Engineer: The target is ribosomal-protein-alanine N-acetyltransferase from Emcibacter.

Target sequence: MTGKDLSFHVCGVETASLLAELHGLGFEHTPERAWSIEEFNTLLAMPGVFGLVAMLGDDPAGFLLVRQVVDEAEILTITVRPDYRRQGLAGRLLGQLKAMLRDGGKTEKLFLEVREDNKAARALYTRQGFEKIGLRENYYSGQNGGALDAILMACTLS

Starting minibinder sequence: SPLSPRVRKAVEEFIEDFLKKGLVDVRRLEELVKDLSDEEREEFIEEMRRWFKENGLNEAKFALVVRVVRSRGR

Computed backbone of the complex, before any changes:
Amino acid sequence: MTGKDLSFHVCGVETASLLAELHGLGFEHTPERAWSIEEFNTLLAMPGVFGLVAMLGDDPAGFLLVRQVVDEAEILTITVRPDYRRQGLAGRLLGQLKAMLRDGGKTEKLFLEVREDNKAARALYTRQGFEKIGLRENYYSGQNGGALDAILMACTLS
Amino acid sequence: SPLSPRVRKAVEEFIEDFLKKGLVDVRRLEELVKDLSDEEREEFIEEMRRWFKENGLNEAKFALVVRVVRSRGR
């Protein structure tokens, strides 16, 4: 950690520009497309969608976007700025989200999708209590030009 | 009560695939239910609910089945 205080902030449509900037920074070196401000505006206007931003002091370090519907929630995207990686912030974001959802008492299961070849993310999710439950065959482009599965994972929040 | 023939076939094929993979193959499931009516999709879900429960199968996998079968835009 940089010695700055870590805090978490729930956010909505008013932060679309910030989230798009963070998403752009986070996906700059990946095969995945960064989402636009317009896409964040659209998502954040949907019922049940909110963001959770991790702040180190006054510096936004990462975020996740989640949709909660009835007794389920789905992480739509999660990223940490390159400058703040390898400090456990993604795990801290997930832990905070799970605590919030448990405290709310409505959400029973939290879902996400992850590229088959993203071994680091899959290991993080497993450590965070997610289990592999399904797949979408040939959903992503692979490094060798072949297709990769999307792995679907879930965490029971009880 | 007996399932409609289309639902029975989709259920049998899903069960075979699920037992083979241990996971919900979303594209396969989408294909199996794509021509089912809304009523038939609910029959499928209720049979899967019973099967998962009776066999002590993973609840999150069942939740994924429900999510896929109820998806619109197919």

Analyst: Every structure and effect described here comes from a computed prediction of the interface, not from a measurement.

Engineer: What happens with Arg67→Met, in the binder's fourth helix?

Analyst: Predicted affinity is far lower, so the starting design remains the incumbent, the best so far. Arg67 forms a salt bridge with target Glu74 and rests against target Phe111. With methionine, the binder cannot be placed reliably. Methionine is also long and flexible, so the likely loss is arginine's flat, charged guanidinium group, which can pair with a carboxylate while lying beside an aromatic ring.

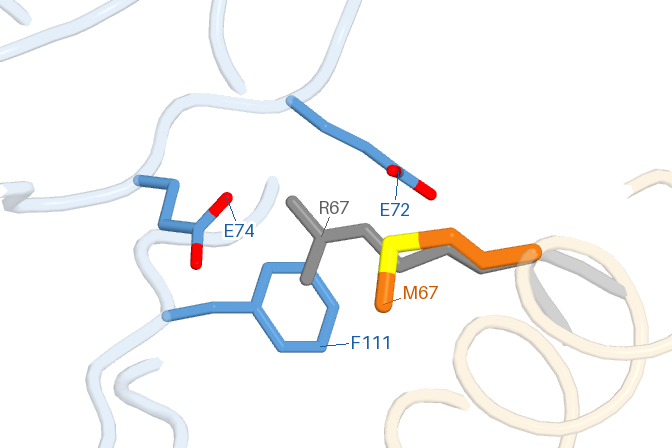
Arg67→Met is overlaid on the earlier pose, with the old side chain gray, the new one orange, and target Glu72, Glu74 and Phe111 blue. Dashes in these pictures mark polar contacts in a single prediction; the text follows the consensus of the predictions, so the two can differ.

Engineer: How does Glu59→Pro fare, near the start of that helix?

Analyst: It is predicted to bind worse and is not kept. Glu59 makes a salt bridge with target Lys109, whereas proline only grazes that lysine. Losing the charge pair may be the cost, although proline also restricts the backbone and could alter how the helix begins.

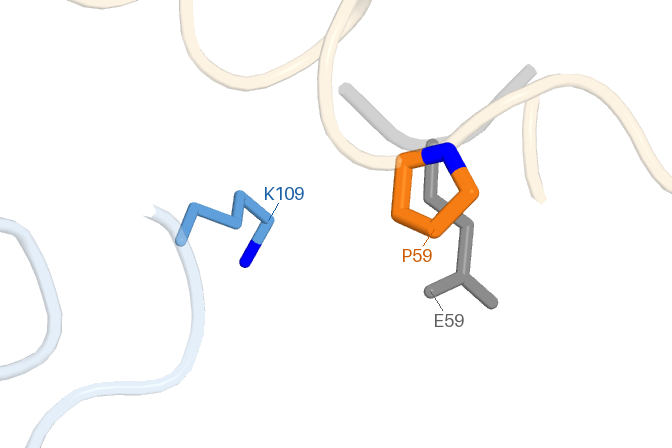
Binder Glu59→Pro is shown beside target Lys109.

Engineer: What about Leu23→Arg, in the loop after the binder's first helix?

Analyst: That replacement is expected to reduce affinity sharply, so leucine stays. Leu23 lies against Lys132, Ile133 and Gly134 on a target strand, and the arginine design has no dependable bound arrangement. A nonpolar side chain probably suits this patch, while arginine would bring a positive charge close to target Lys132.

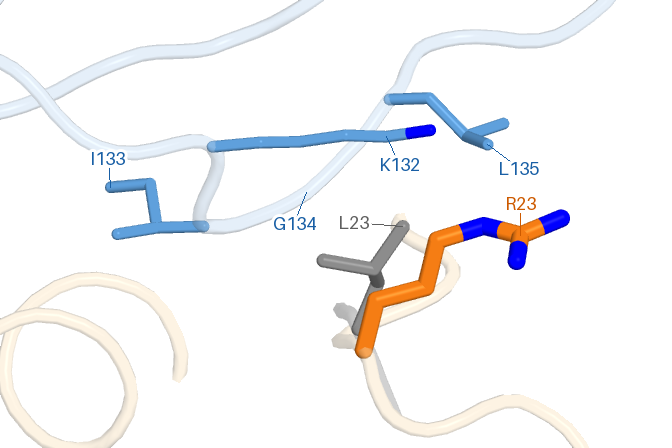
Binder Leu23→Arg appears with target Lys132, Ile133, Gly134 and Leu135.

Engineer: What comes of Ile15→Lys + Arg72→Val, in the binder's first helix and its tail, respectively?

Analyst: Predicted affinity is higher, and this design becomes the incumbent. Neither position has a steady contact with the target before or after, so the contacts do not explain the gain. Both replacements carry forward, and neither can be credited alone.

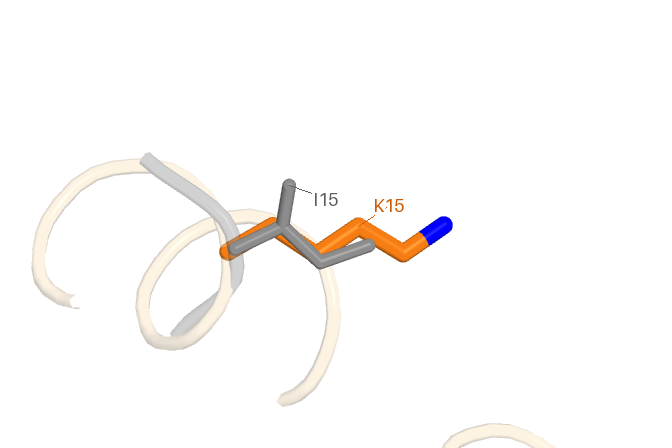
Binder Ile15→Lys is shown, with no target residue near enough to draw.

Engineer: And if Lys20→Glu is added in the binder's first helix?

Analyst: It is predicted to be helpful and joins the incumbent. Neither the lysine nor the glutamate touches the target consistently. Reversing the charge might change the helix's stability or the binder's overall electrostatics, but that is conjecture.

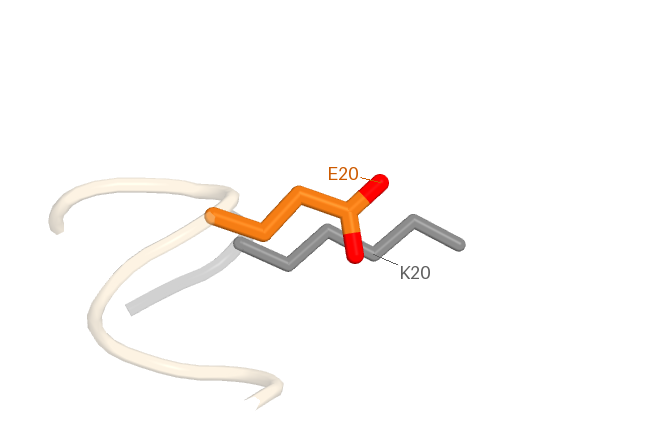
Binder Lys20→Glu is shown, with no target residue within drawing range.

Engineer: How about Glu59→Asp + Arg67→Asn, both in the binder's fourth helix?

Analyst: The design is predicted to bind far worse, and both replacements are dropped. In the incumbent, Glu59 now only brushes target Lys109, while Arg67 forms salt bridges with target Glu72 and Glu74 and packs against Glu72 and Phe111. The variant has no trustworthy placement. I suspect the short, neutral asparagine, which cannot make those bridges, but the paired change leaves each replacement's share unresolved.

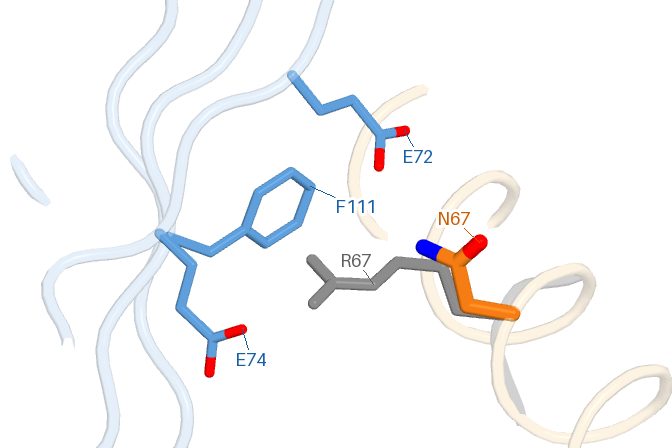
Binder Arg67→Asn is laid onto the earlier pose beside target Glu72, Glu74 and Phe111.

Engineer: What does Ser71→Gly do, at the end of the same helix?

Analyst: It is expected to enhance affinity, so Gly71 carries forward. Neither serine nor glycine keeps a contact with the target here. Glycine allows backbone shapes that often finish a helix, but nothing in the contacts accounts for the result.

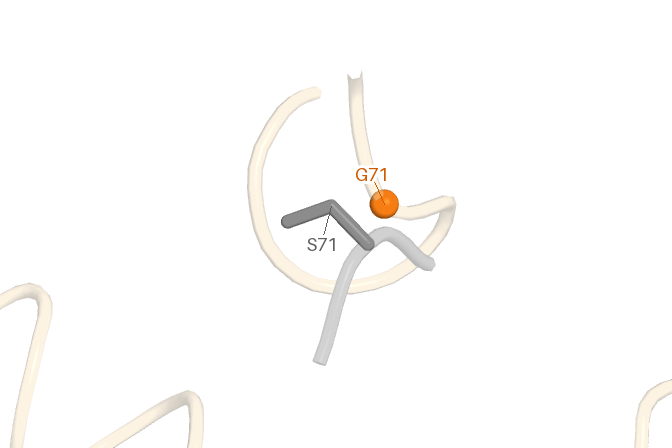
Binder Ser71→Gly is shown, with no target residue close enough to include.

Engineer: And Ala60→Leu, earlier in that helix?

Analyst: This design is predicted to bind better and takes over as incumbent. Alanine touches only target Lys109. Leucine keeps that contact and also reaches Glu131, Ala154 and Cys155 across the target's strands. It plausibly fills space that alanine leaves open. Even charged neighbours such as lysine and glutamate have hydrocarbon stems against which a leucine can settle.

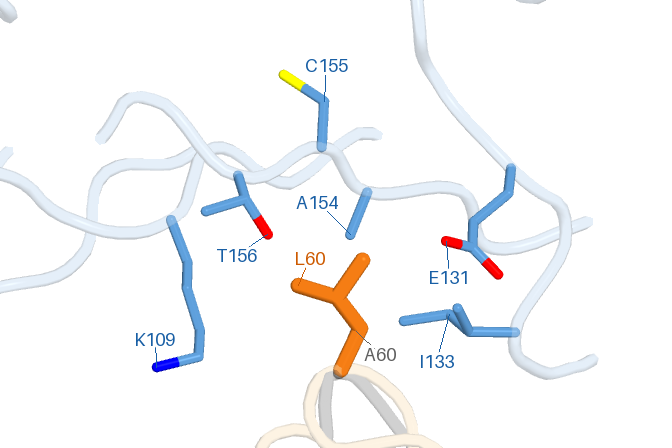
Binder Ala60→Leu is shown among target residues including Lys109, Glu131, Ala154 and Cys155.

Engineer: What is the result of Leu60→Trp at the same position?

Analyst: It is predicted to be very harmful, and Leu60 stays. Where leucine fits against target Lys109, Glu131, Ala154 and Cys155, tryptophan leaves the binder's position uncertain. Its rigid double ring may be too bulky for the space between the binder's helix and the target's strands.

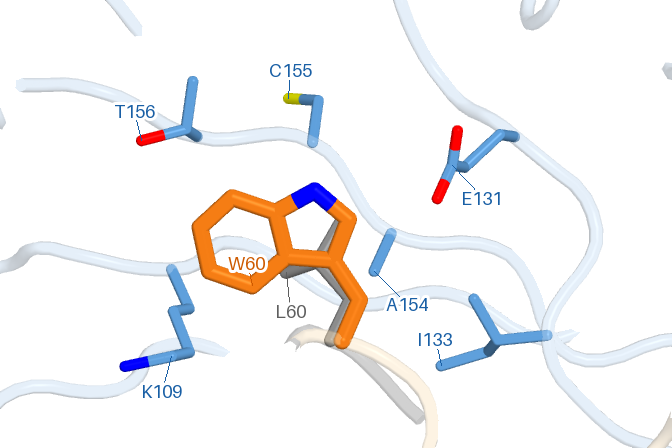
Binder Leu60→Trp appears with target residues including Lys109, Ile133, Ala154 and Cys155.

Engineer: In the binder's second helix, how does Glu30→Phe turn out?

Analyst: Predicted affinity is much lower, so the incumbent stands. Glu30 forms a salt bridge with target Arg136, and no convincing complex emerges with phenylalanine. An aromatic ring can stack on arginine, but here it apparently cannot stand in for the negatively charged carboxylate.

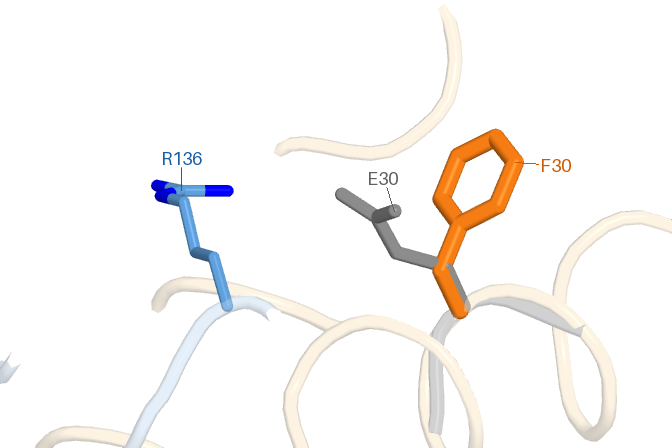
Binder Glu30→Phe is superimposed on the earlier pose next to target Arg136.

Engineer: Back in the binder's loop, what about Leu23→Val?

Analyst: It is predicted to be harmless, with affinity about unchanged, and the incumbent keeps leucine. Valine covers the same target residues, Lys132, Ile133 and Gly134, and adds Leu135 without apparent benefit. Taken with the arginine design, this suggests that the position favors an aliphatic side chain but allows some freedom in its shape.

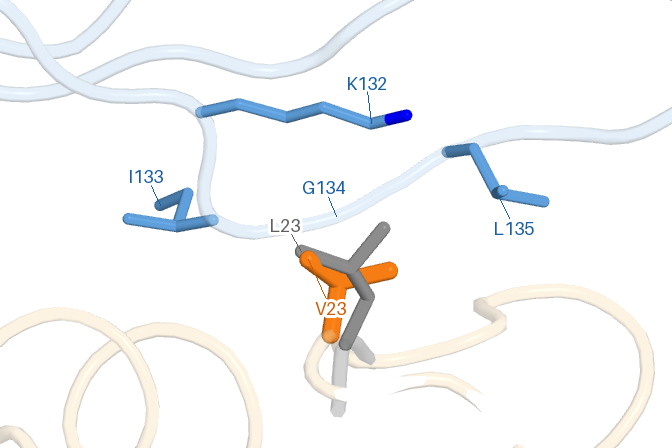
Binder Leu23→Val is shown along target Lys132, Ile133, Gly134 and Leu135.

Engineer: How does the binder respond to Leu60→Phe?

Analyst: It is predicted to bind much worse, so leucine is retained. Phenylalanine still meets target Lys109, Ala154 and Cys155, but it gives up Glu131 and picks up Ile133 and Thr156. New contacts need not mean a better fit. As with tryptophan, a flat ring seems to suit this site less well than leucine's compact, branched shape.

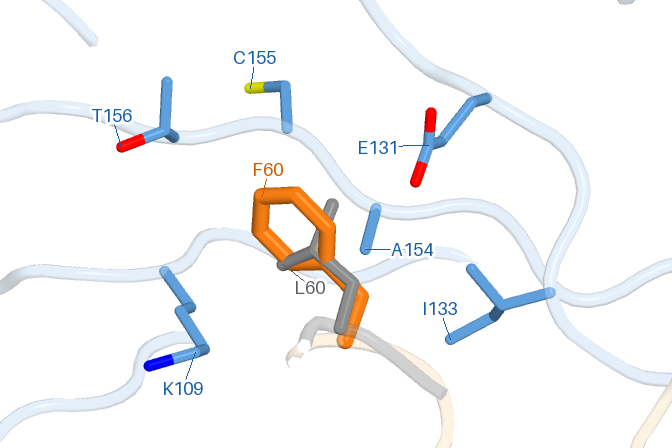
Binder Leu60→Phe is shown with target Lys109, Glu131, Ile133, Ala154, Cys155 and Thr156.

Engineer: One turn further along that helix, what does Ala63→Lys do?

Analyst: The replacement is expected to reduce affinity and is left out. Both alanine and lysine sit against target Lys109, so the longer side chain finds no new partner. It also puts one positive charge near another, which may be why the small, neutral alanine is preferred.

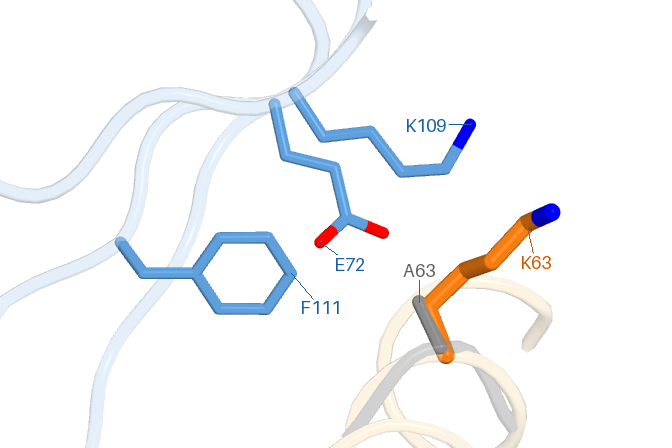
Binder Ala63→Lys appears near target Glu72, Lys109 and Phe111.

Engineer: And Leu60→Lys in the binder?

Analyst: Predicted affinity is far lower, and Leu60 remains. Leucine's packing against target Lys109, Glu131, Ala154 and Cys155 gives way to a complex too uncertain to interpret. Lysine could in principle pair with Glu131, but its charge would also lie near Lys109 and the nonpolar Ala154. The designs at this position together point to a medium-sized aliphatic side chain.

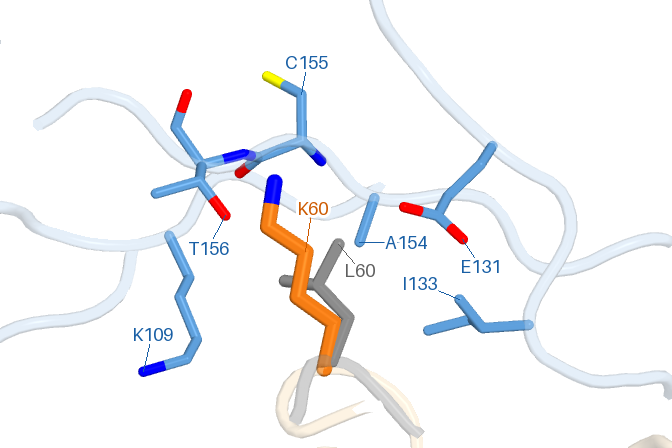
Binder Leu60→Lys is overlaid on the earlier pose among target residues including Lys109, Glu131 and Ala154.

Engineer: What follows from Val24→Thr, in the loop between the binder's first two helices?

Analyst: It is predicted to be strongly harmful, so valine stays. Val24 makes backbone-to-backbone hydrogen bonds with target Ile133 and Leu135, and threonine preserves them. Next door, binder Leu23 shifts its packing from target Ile133 to Leu135. Threonine has nearly valine's shape but exchanges a methyl group for a hydroxyl. That polar group may be poorly accommodated, unsettling the loop even though the backbone bonds survive.

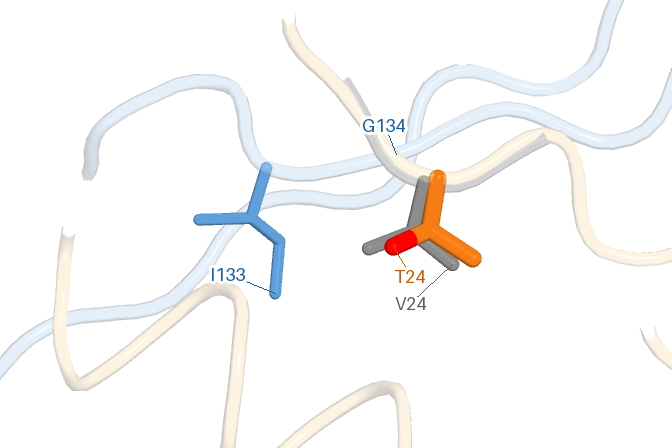
Binder Val24→Thr is shown beside target Ile133 and Gly134.

Engineer: How does Arg67→Lys fare in the binder's fourth helix?

Analyst: The design is predicted to bind far worse, and the incumbent keeps arginine. Arg67 bridges to target Glu72 and Glu74 while leaning on Phe111, but with lysine there is no reliable binding geometry. Positive charge alone therefore seems insufficient. Arginine's reach and broad hydrogen-bonding head probably let it engage both glutamates, a reading that also fits the methionine and asparagine designs.

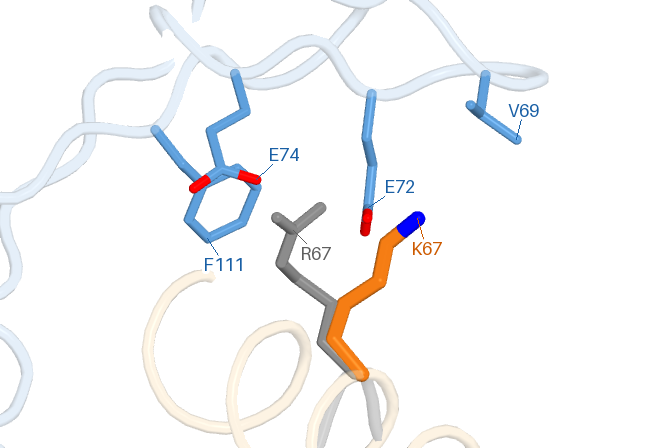
Binder Arg67→Lys is laid onto the earlier pose with target Val69, Glu72, Glu74 and Phe111.

Engineer: And Lys61→Phe, in the same helix?

Analyst: That is expected to reduce affinity greatly, so it is not adopted. Lysine and phenylalanine both lie against target Ile133, but other contacts move. Binder Leu23 trades target Ile133 for Leu135, and binder Leu60 loses target Glu131. The ring may be displacing its neighbours. The same Leu23 shift accompanies Val24→Thr, and the Glu131 contact also disappears with Leu60→Phe, although these parallels do not establish a cause.

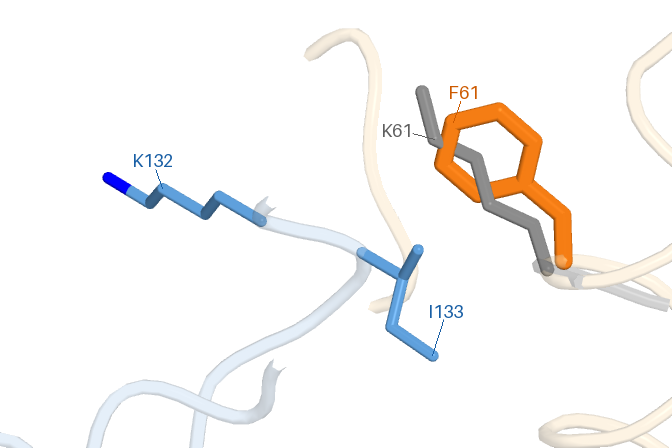
Binder Lys61→Phe is shown next to target Lys132 and Ile133.

Engineer: Which design is best overall?

Analyst: It is the incumbent carrying Ile15→Lys + Lys20→Glu + Ala60→Leu + Ser71→Gly + Arg72→Val. Its predicted affinity is far higher than the starting design's, and its interface is modelled with confidence. Among the replaced residues, only Leu60 contacts the target steadily.

Final sequence: SPLSPRVRKAVEEFKEDFLEKGLVDVRRLEELVKDLSDEEREEFIEEMRRWFKENGLNELKFALVVRVVRGVGR

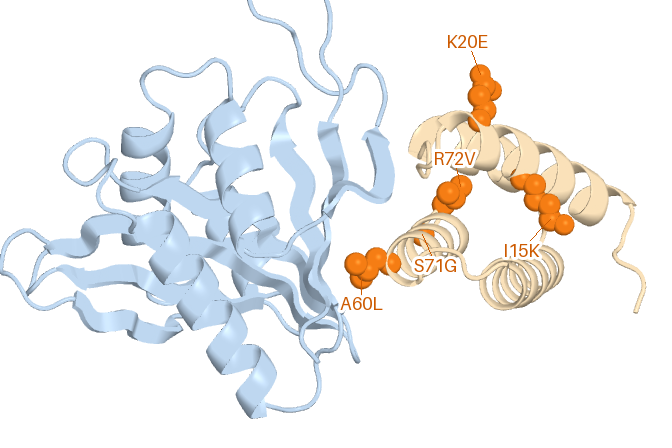
The whole final complex shows the target in pale blue and the binder in pale orange, with side chains that differ from the start as orange spheres.

Engineer: So what does this target want from a binder?

Analyst: The predictions favor two adjoining grips. In one, the binder's loop and second helix follow the target from Lys132 to Glu137. Binder Val24 makes backbone hydrogen bonds with target Ile133 and Leu135, binder Val26 does so with Leu135, and binder Arg27 bonds to the backbone of target Glu137. The favored binder side chains are leucine or valine at 23, nonpolar valine at 24, and glutamate at 30 to pair with target Arg136.

In the other, the binder's fourth helix lies on the target's strands. The predictions favor leucine at 60, lysine over phenylalanine at 61, a small alanine at 63, and specifically arginine at 67, facing target Glu72, Glu74 and Phe111. Binder Asn58 hydrogen-bonds to target Glu131, and binder Leu64 covers target Ile133 and Leu152, though these positions, like 26 and 27, are not varied.

The predictions disfavor aromatic rings at binder positions 30, 60 and 61, a hydroxyl at 24, proline at 59, and positive charges at 23, 60 or 63, all of which sit near target lysines. They also urge caution with replacements that look conservative, since both Val24→Thr and Arg67→Lys are expected to reduce affinity sharply.